# Refining a Minibinder Against an Archaeal DNA Polymerase Fragment

The target is a DNA-directed DNA polymerase, possibly a single domain of it, from the archaeon *Methanohalophilus*. The binder is a minibinder of 87 residues. Each round applied one or more mutations to the parent sequence, meaning the best design so far.

Target sequence: MPVLDNLADDVIKKTIKRGVSFRQVTLIVITSDFKTQTRNHTLQRAVAEKEILRSNLDKLLTTFLEENKLAIRRIGVRVAGLQEVSSQTTLASYF

Starting binder sequence: MSEEVRERVREKVRRIYRENRGDKNFKGLAGVESIYNFFFIYVEGKNGELVPVLIEFDEAENEEEAEEVMLYFLQVLDEVEAEEAAQ

The predicted pose of the binder on its target:
């Protein structure tokens, strides 16, 4: 999804600006029968990296679509498990 | 979550809907993304494009409240679309 790339970039910019990283990614969907379902993934460590966020969202969505045949009406995405990072550590963690 | 907070969520979604419904390409509201107290509502176009709109919602004081707010943003998309279609 091209929109996920733009949203992942915005989310990463906001996490960097606030000095935080995340360890949990949650996909929330409302299916065509109006039921809400969630899928979570917990990372081995907190990160603030766009490609990791995007990759996890893609995996959660792909896994969800393999398990469920109903159309998706709404998608929600949340990052959680936030940790503060120092400004020194934040610079080092970008490579 | 208080009813005052719920109404503020609804009003923010109504505003986004109303700001977009005059656009020929507008199809509807598709989803929500959140981090901390930031929320993004996807505005869907008729060609399948999704455009995020950032909403800051600072009434959430912790992760549990932020999750409740996020779930309510997602749920209320259907309510707002139904209201606006009835006009």
């Amino acid at each position: 999804m091209p929109v996920l790339d733009n949203l992942a970039d915005d989310v990463i910019k906001k996490t960097i600006k606030r000095g935080v990283s995340f360890r949990q990614v949650t996909l929330i969907v409302i299916t065509s029968d109006f039921k809400t379902q969630t899928r979570n993934h917990t990372l081995q460590r907190a990160v603030a990296e766009k490609e990791i966020l995007r990759s996890n969202l893609d995996k959660l969505l792909t896994t969800f679509l393999e398990e469920n045949k109903l159309a998706i009406r709404r998608i929600g995405v949340r990052v959680a498990g936030l940790q503060e990072v120092s400004s020194q550590t934040t610079l080092a963690s970008y490579f | 979550m208080s009813e005052e907070v719920r109404e503020r969520v609804r009003e923010k979604v109504r505003r986004i809907y109303r700001e977009n419904r005059g656009d020929k390409n507008f199809k509807g509201l598709a989803g929500v993304e959140s981090i901390y107290n930031f929320f993004f509502i996807y505005v869907e176009g008729k060609n399948g494009e999704l455009v995020p709109v950032l909403i800051e919602f600072d009434e959430a004081e912790n992760e549990e409240e932020a999750e409740e707010v996020m779930l309510y943003f997602l749920q209320v998309l259907d309510e707002v679309e139904a209201e606006e279609a009835a006009q």

The site combines two surfaces of the target. A helix offers greasy residues (Leu7, Val11) beside charged ones (Asp10, Lys14, Arg18). Strands add Ile28, Ile30 and the stretch from Arg73 to Leu82, which is rich in arginine. All structures and binding effects described here were computed from models, not measured.

## The second helix at residue 77

In round one, the leucine 77 to arginine variant looked, by prediction, like a worse binder than the parent sequence, which was kept. Residue 77 lies on the binder's second helix. Neither model placed it reliably against the target, so the contacts cannot explain the result. One possible factor is that the mutation adds positive charge to a binder facing an arginine-rich surface.

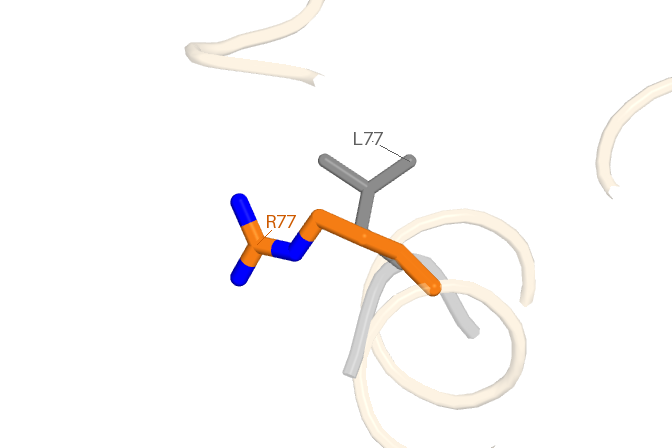
Leucine 77 to arginine, with the old side chain in gray and the new one in orange; no target residue (these would be blue) is close enough to be drawn. In every panel, a dashed line is a polar contact in that particular model; a bond that most other predictions lack is treated as absent in the text.

## The first strand and the loop after it

Round two applied four mutations to the parent sequence: glutamate 33 to phenylalanine, tyrosine 36 to phenylalanine, phenylalanine 40 to tyrosine and glutamine 75 to glutamate. Together they were predicted to favor binding, and all four were carried forward. The old contacts were not reliably modeled. In the new model, Phe33 on the first strand packed against the target's Val11 and Lys14, and Tyr40 on the second strand also met Lys14. Phe36, in the loop between them, packed on Leu82, while its backbone hydrogen-bonded to Arg78. Glu75, on the second helix, had no steady contact. An aromatic ring plausibly suits Val11 better than a charged glutamate does, but the four effects cannot be separated.

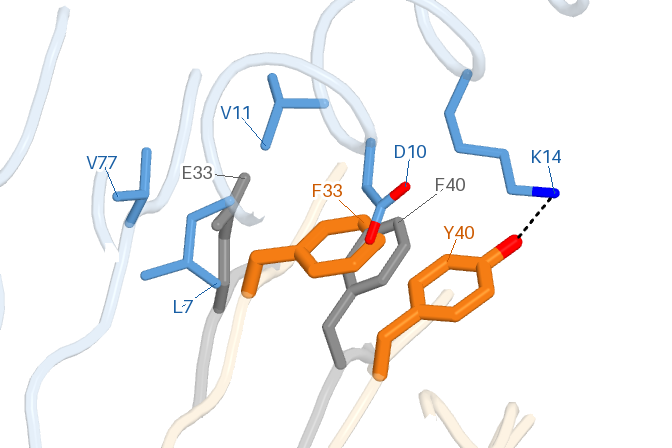
Glutamate 33 to phenylalanine and phenylalanine 40 to tyrosine, near target residues Leu7, Asp10, Val11, Lys14 and Val77.

Curator note for round three: with valine 32 to alanine in place, the binder plausibly binds the target much better, according to the prediction. The mutation joined the parent. Residue 32 sits on the first strand, and its backbone paired with the target's Val77 both before and after. Around it, the backbone of Phe36 gained pairing with Val79, Glu67 packed on Arg78, and Glu75 reached Thr36. The smaller side chain may have let the binder settle more closely.

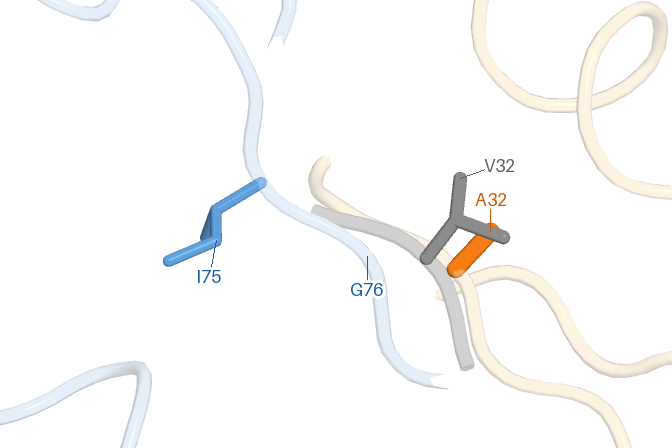
Valine 32 to alanine, beside target residues Ile75 and Gly76.

In round four, the sequence containing serine 34 to phenylalanine was predicted to bind the target far more loosely, so the parent stayed. Ser34 had paired through its backbone with the target's Val77 and Val79 and hydrogen-bonded to Arg78. Phe34 kept the pairing and packed on Ile28 and Arg78, but neighboring Phe36 lost its contacts with Arg78, Val79 and Leu82. The larger ring probably disturbed that loop.

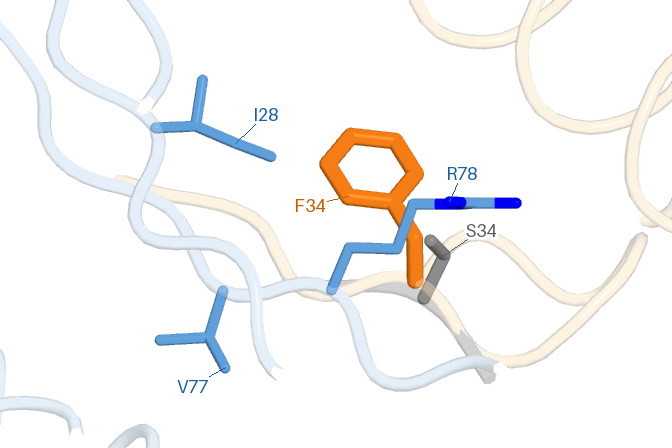
Serine 34 to phenylalanine, near target residues Ile28, Val77 and Arg78.

## The loop, the third strand and the helix above them

What was modeled in round five was phenylalanine 36 to isoleucine, leucine 54 to proline, glutamate 63 to aspartate and aspartate 78 to serine, and the set appeared to impair predicted binding. It was dropped. Ile36 kept the contacts of Phe36. On the second helix, Asp63 exchanged hydrogen bonds with Arg78 and Gly81 for a salt bridge to Arg78. Ser78 kept only a hydrogen bond to Arg74, where Asp78 had formed salt bridges with Arg73 and Arg74. Pro54, on the third strand, lost a slight contact with Arg18. The missing negative charge at 78 is a likely cost, though not an isolated one.

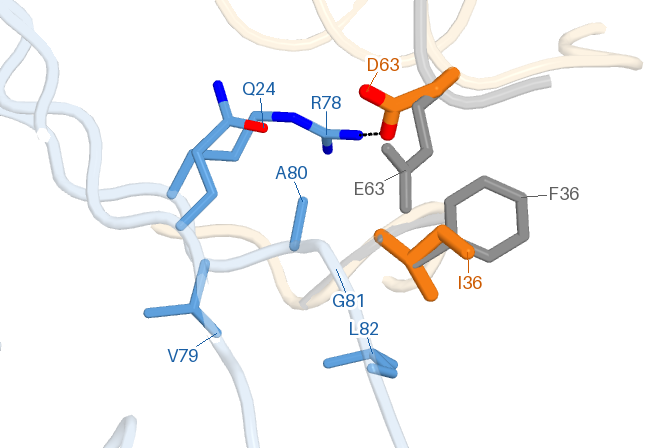
Phenylalanine 36 to isoleucine and glutamate 63 to aspartate, near target residues Gln24, Arg78, Val79, Ala80, Gly81 and Leu82.

In round six, the variant with isoleucine 35 to methionine, leucine 50 to histidine, glutamate 63 to serine and leucine 77 to aspartate looked like a far worse binder than the parent in the predictions, and the parent stood. Before, Ile35 had packed on the target's Lys14, Val79 and Leu82, Leu50 on Asn6, and Leu77 on Arg74, while Glu63 had hydrogen-bonded to Arg78 and Gly81. The new model gave no dependable placement for any of the four, so no single change can be blamed.

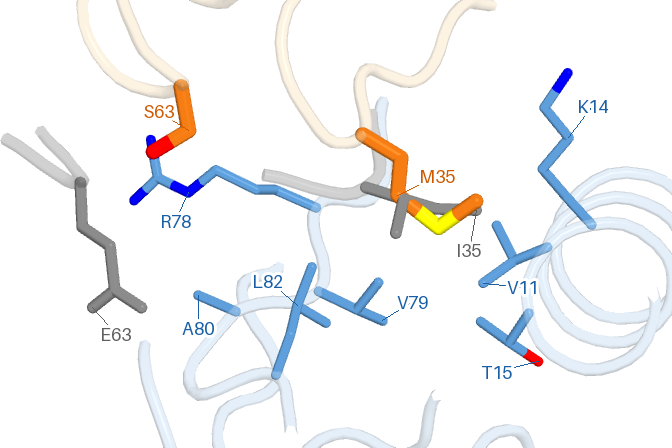
Isoleucine 35 to methionine and glutamate 63 to serine, around target residues Val11, Lys14, Thr15, Arg78, Val79, Ala80 and Leu82.

Applied to the parent in round seven, serine 34 to isoleucine was predicted to strongly disfavor binding, and it was not kept. The serine's backbone pairing with Val77 and Val79 and its hydrogen bond to Arg78 were no longer reliably modeled. As with phenylalanine, the likely problem is a side chain too large for this place on the first strand.

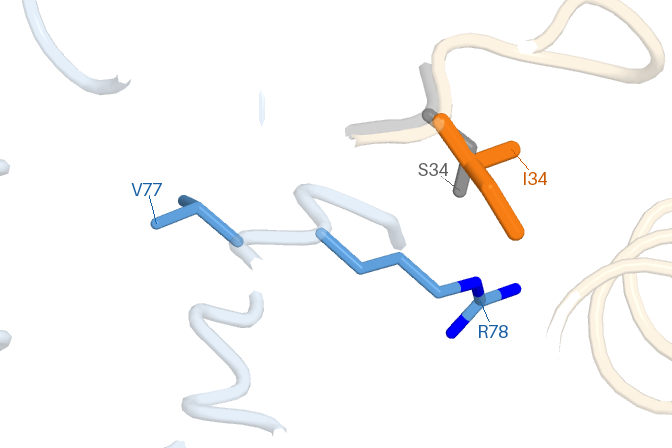
Serine 34 to isoleucine, beside target residues Val77 and Arg78.

Curator note for round eight: with leucine 54 to glutamate and alanine 66 to glutamine in place, the binder plausibly binds the target better, as predicted, and both mutations entered the parent. Leu54 had only grazed Arg18, whereas Glu54 formed a salt bridge with it. On the second helix, Ala66 had made slight contact with Arg78, to which Gln66 hydrogen-bonded. Phe36 also gained packing on Arg18 and Val20, though it lost its backbone pairing with Val79. Polar partners for two arginines are a reasonable explanation, but the pair was never split.

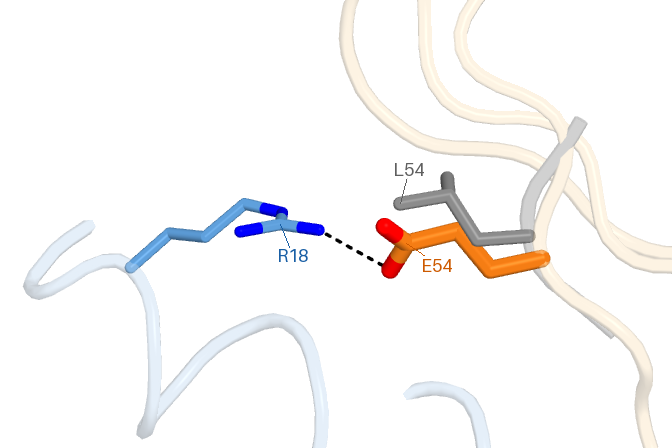
Leucine 54 to glutamate, facing target residue Arg18.

## The second helix and the start of the first strand

In round nine, the sequence containing leucine 71 to proline was predicted to bind the target with about the same tightness, and the parent was retained. On the second helix, Leu71 had packed on the target's Ile28; Pro71 made only light contact with Ile28, Thr36 and Thr38. Ile35 gained packing on Val11 and Lys14 but lost Leu82. These shifts may simply have offset one another.

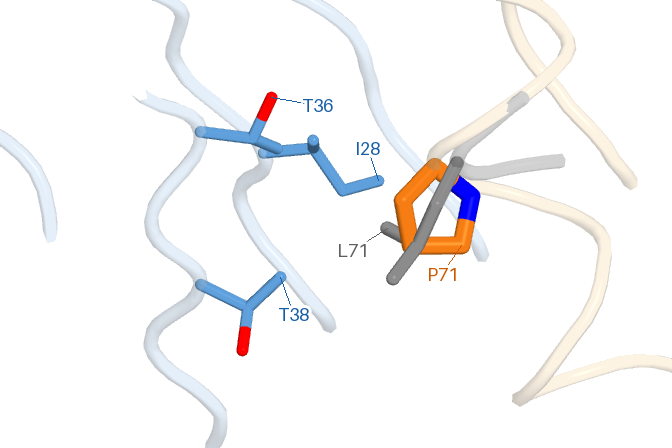
Leucine 71 to proline, near target residues Ile28, Thr36 and Thr38.

What was modeled in round ten was glycine 31 to asparagine with phenylalanine 33 to tyrosine, and the pair appeared to impair predicted binding severely. The parent was unchanged. Asn31 gained packing on Val3 and Ile75 and a hydrogen bond to the backbone of Ile75, while Tyr33 kept every contact of Phe33. Elsewhere, Tyr42 and Leu50 lost their contacts with Asn6. Those losses hardly account for so large a drop, and the two mutations were not separated.

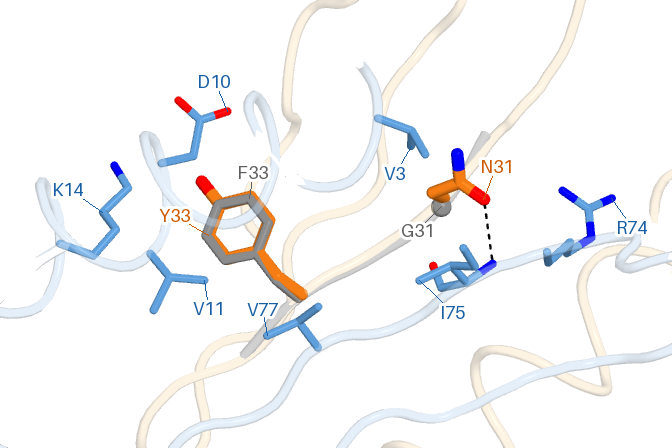
Glycine 31 to asparagine and phenylalanine 33 to tyrosine, near target residues Val3, Asp10, Val11, Lys14, Arg74, Ile75 and Val77.

In round eleven, the serine 34 to glutamate variant looked like a worse binder than the parent, again by prediction, and was set aside. Glu34 kept the backbone pairing and replaced the hydrogen bond to Arg78 with a salt bridge. Even so, Ala32 lost its pairing with Ile75, and Ile35 lost Thr15 and Leu82. Opposite charge alone evidently did not suffice in the model; the longer side chain may again have been the difficulty.

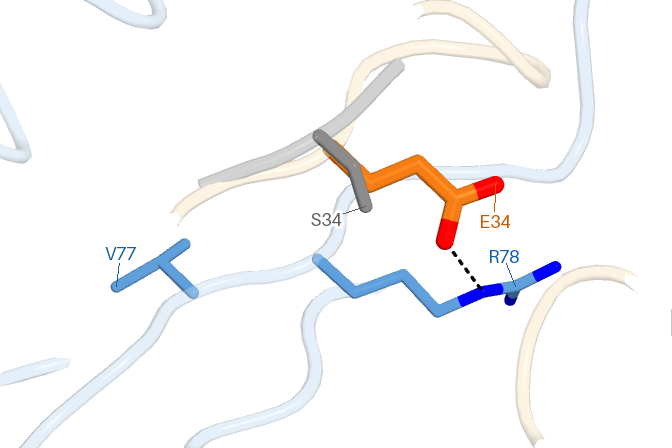
Serine 34 to glutamate, beside target residues Val77 and Arg78.

Applied to the parent in round twelve, phenylalanine 39 to tyrosine and leucine 74 to arginine were together predicted to strongly disfavor binding, and neither was adopted. The binder's Leu74, on the second helix, had packed on the target's Ile28, Ile30, Arg74, Ile75 and Gly76. The new arginine kept most of this packing but brought its positive charge close to the target's own Arg74, a probable source of repulsion. Residue 39, on the second strand, lost only a slight contact with Arg78.

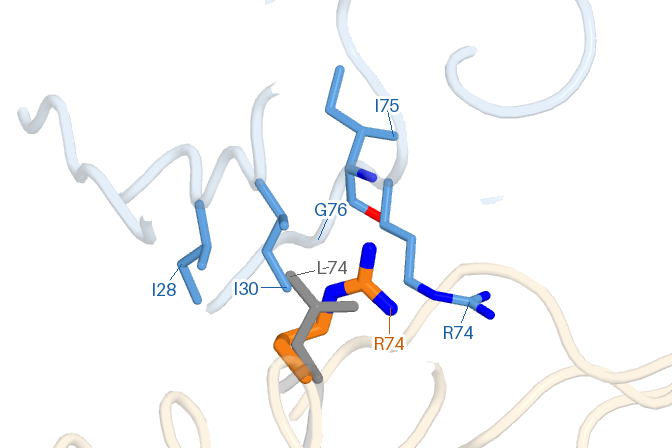
Leucine 74 to arginine on the binder, near target residues Ile28, Ile30, Arg74, Ile75 and Gly76.

## The loop and the Phe33 contact

Curator note for round thirteen: with phenylalanine 36 to valine and glutamate 81 to tyrosine in place, the binder plausibly binds the target much worse, on the model's evidence. The parent remained. Phe36 had packed on Arg18, Val20 and Leu82, with a backbone hydrogen bond to Arg78; Val36 kept only Leu82. Near the end of the second helix, Tyr81 lost the salt bridge Glu81 had made with Arg74. Lost bulk and lost charge could each contribute.

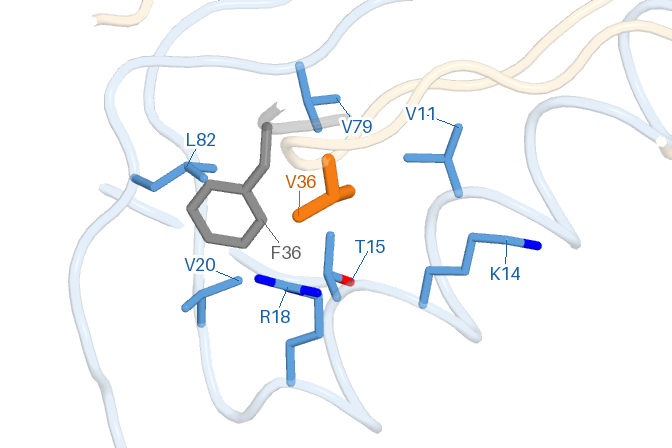
Phenylalanine 36 to valine, near target residues Val11, Lys14, Thr15, Arg18, Val20, Val79 and Leu82.

In round fourteen, the sequence containing phenylalanine 33 to histidine was predicted to bind the target more loosely, and the parent was kept. Phe33 had packed on Leu7, Asp10, Val11, Lys14 and Val77. His33 lost Lys14 but gained a hydrogen bond to Asp10. The more polar ring probably suits the greasy part of this surface less well.

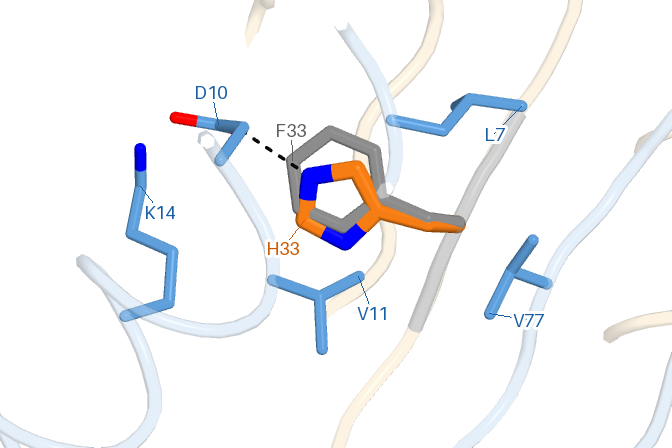
Phenylalanine 33 to histidine, among target residues Leu7, Asp10, Val11, Lys14 and Val77.

What was modeled in round fifteen was leucine 50 to histidine with glutamate 63 to glutamine, and the pair appeared to leave predicted binding essentially unaffected. The parent carried on unaltered. His50, on the third strand, lost packing on Val3 and Asn6. Gln63 kept the hydrogen bond to the backbone of Gly81 and added one to that of Leu82, which may have compensated.

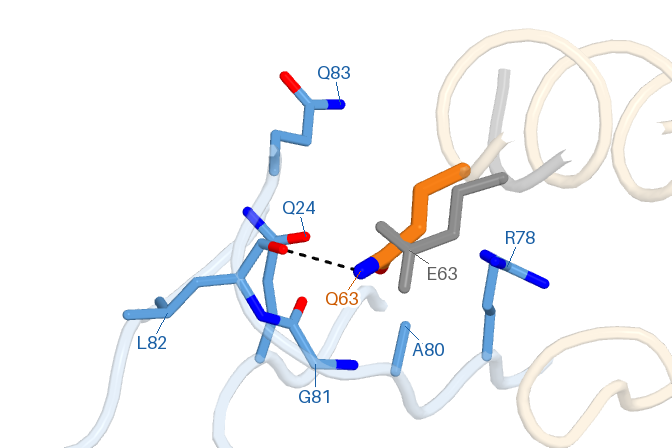
Glutamate 63 to glutamine, near target residues Gln24, Arg78, Ala80, Gly81, Leu82 and Gln83.

In round sixteen, the variant with serine 34 to alanine, isoleucine 35 to valine, leucine 50 to isoleucine and leucine 74 to phenylalanine looked like a far worse predicted binder than the parent, which was not replaced. Ala34 lost the hydrogen bond to Arg78 and the pairing with Val79, Val35 made only light contacts, and Ile50 lost Val3 and Asn6. Phe74 kept all the packing of Leu74. Smaller side chains at 34 and 35 may have cost contact, but the shares are unknown.

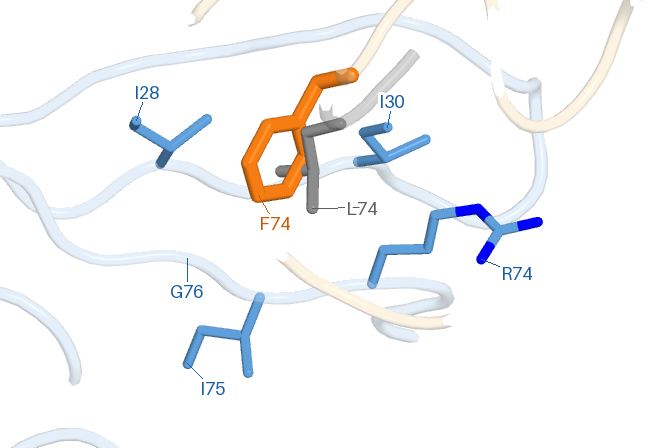
Leucine 74 to phenylalanine on the binder, near target residues Ile28, Ile30, Arg74, Ile75 and Gly76.

Applied to the parent in round seventeen, phenylalanine 33 to leucine was predicted to strongly disfavor binding, and the parent stood. Leu33 kept packing only on Val11, losing Leu7, Asp10, Lys14 and Val77. A smaller side chain without a ring probably covers too little of this surface.

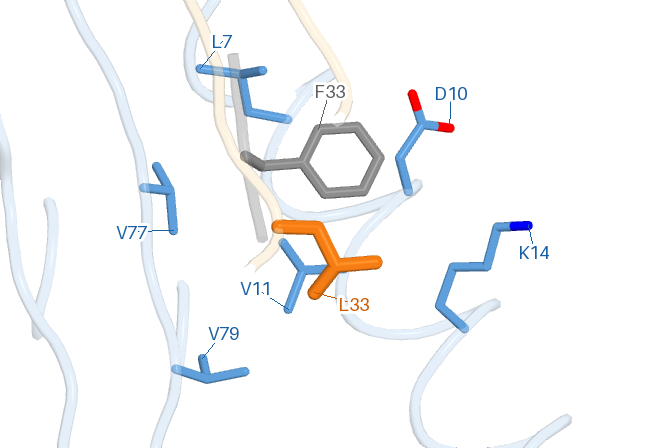
Phenylalanine 33 to leucine, near target residues Leu7, Asp10, Val11, Lys14, Val77 and Val79.

## The finished interface

The best design overall was the parent set in round eight, predicted to bind far better than the starting design.

Final binder sequence: MSEEVRERVREKVRRIYRENRGDKNFKGLAGAFSIFNFFYIYVEGKNGELVPVEIEFDEAENEEEQEEVMLYFLEVLDEVEAEEAAQ

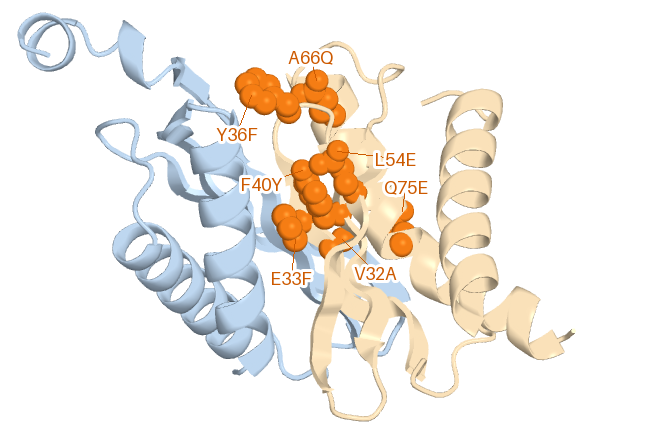
The whole final complex, with the target in pale blue, the binder in pale orange, and the side chains that differ from the start as orange spheres.

## What this target wants from a binder

The predictions favor a first strand that pairs its backbone with the target's Ile75, Val77 and Val79. Within it, position 32 wants a small residue such as alanine. Position 33 wants a large, nonpolar aromatic: histidine and leucine each fared worse alone, while tyrosine was tried only alongside another mutation. Position 34 favors compact, polar serine, since phenylalanine, isoleucine and glutamate all failed there singly.

Phenylalanine at 36 and leucine at 74 cover greasy surface well, though their replacements were tested only in combination. Acidic residues at 54, 78 and 81 suit the target's Arg18, Arg73 and Arg74, with the same reservation. Position 71 looks tolerant, as do 50 and 63 when changed together to histidine and glutamine.

The predictions advise against bulk at 34, lost aromatic surface at 33 and, more tentatively, positive charge facing the target's arginines. A new contact is no guarantee either: the salt bridge from Glu34 did not rescue its variant.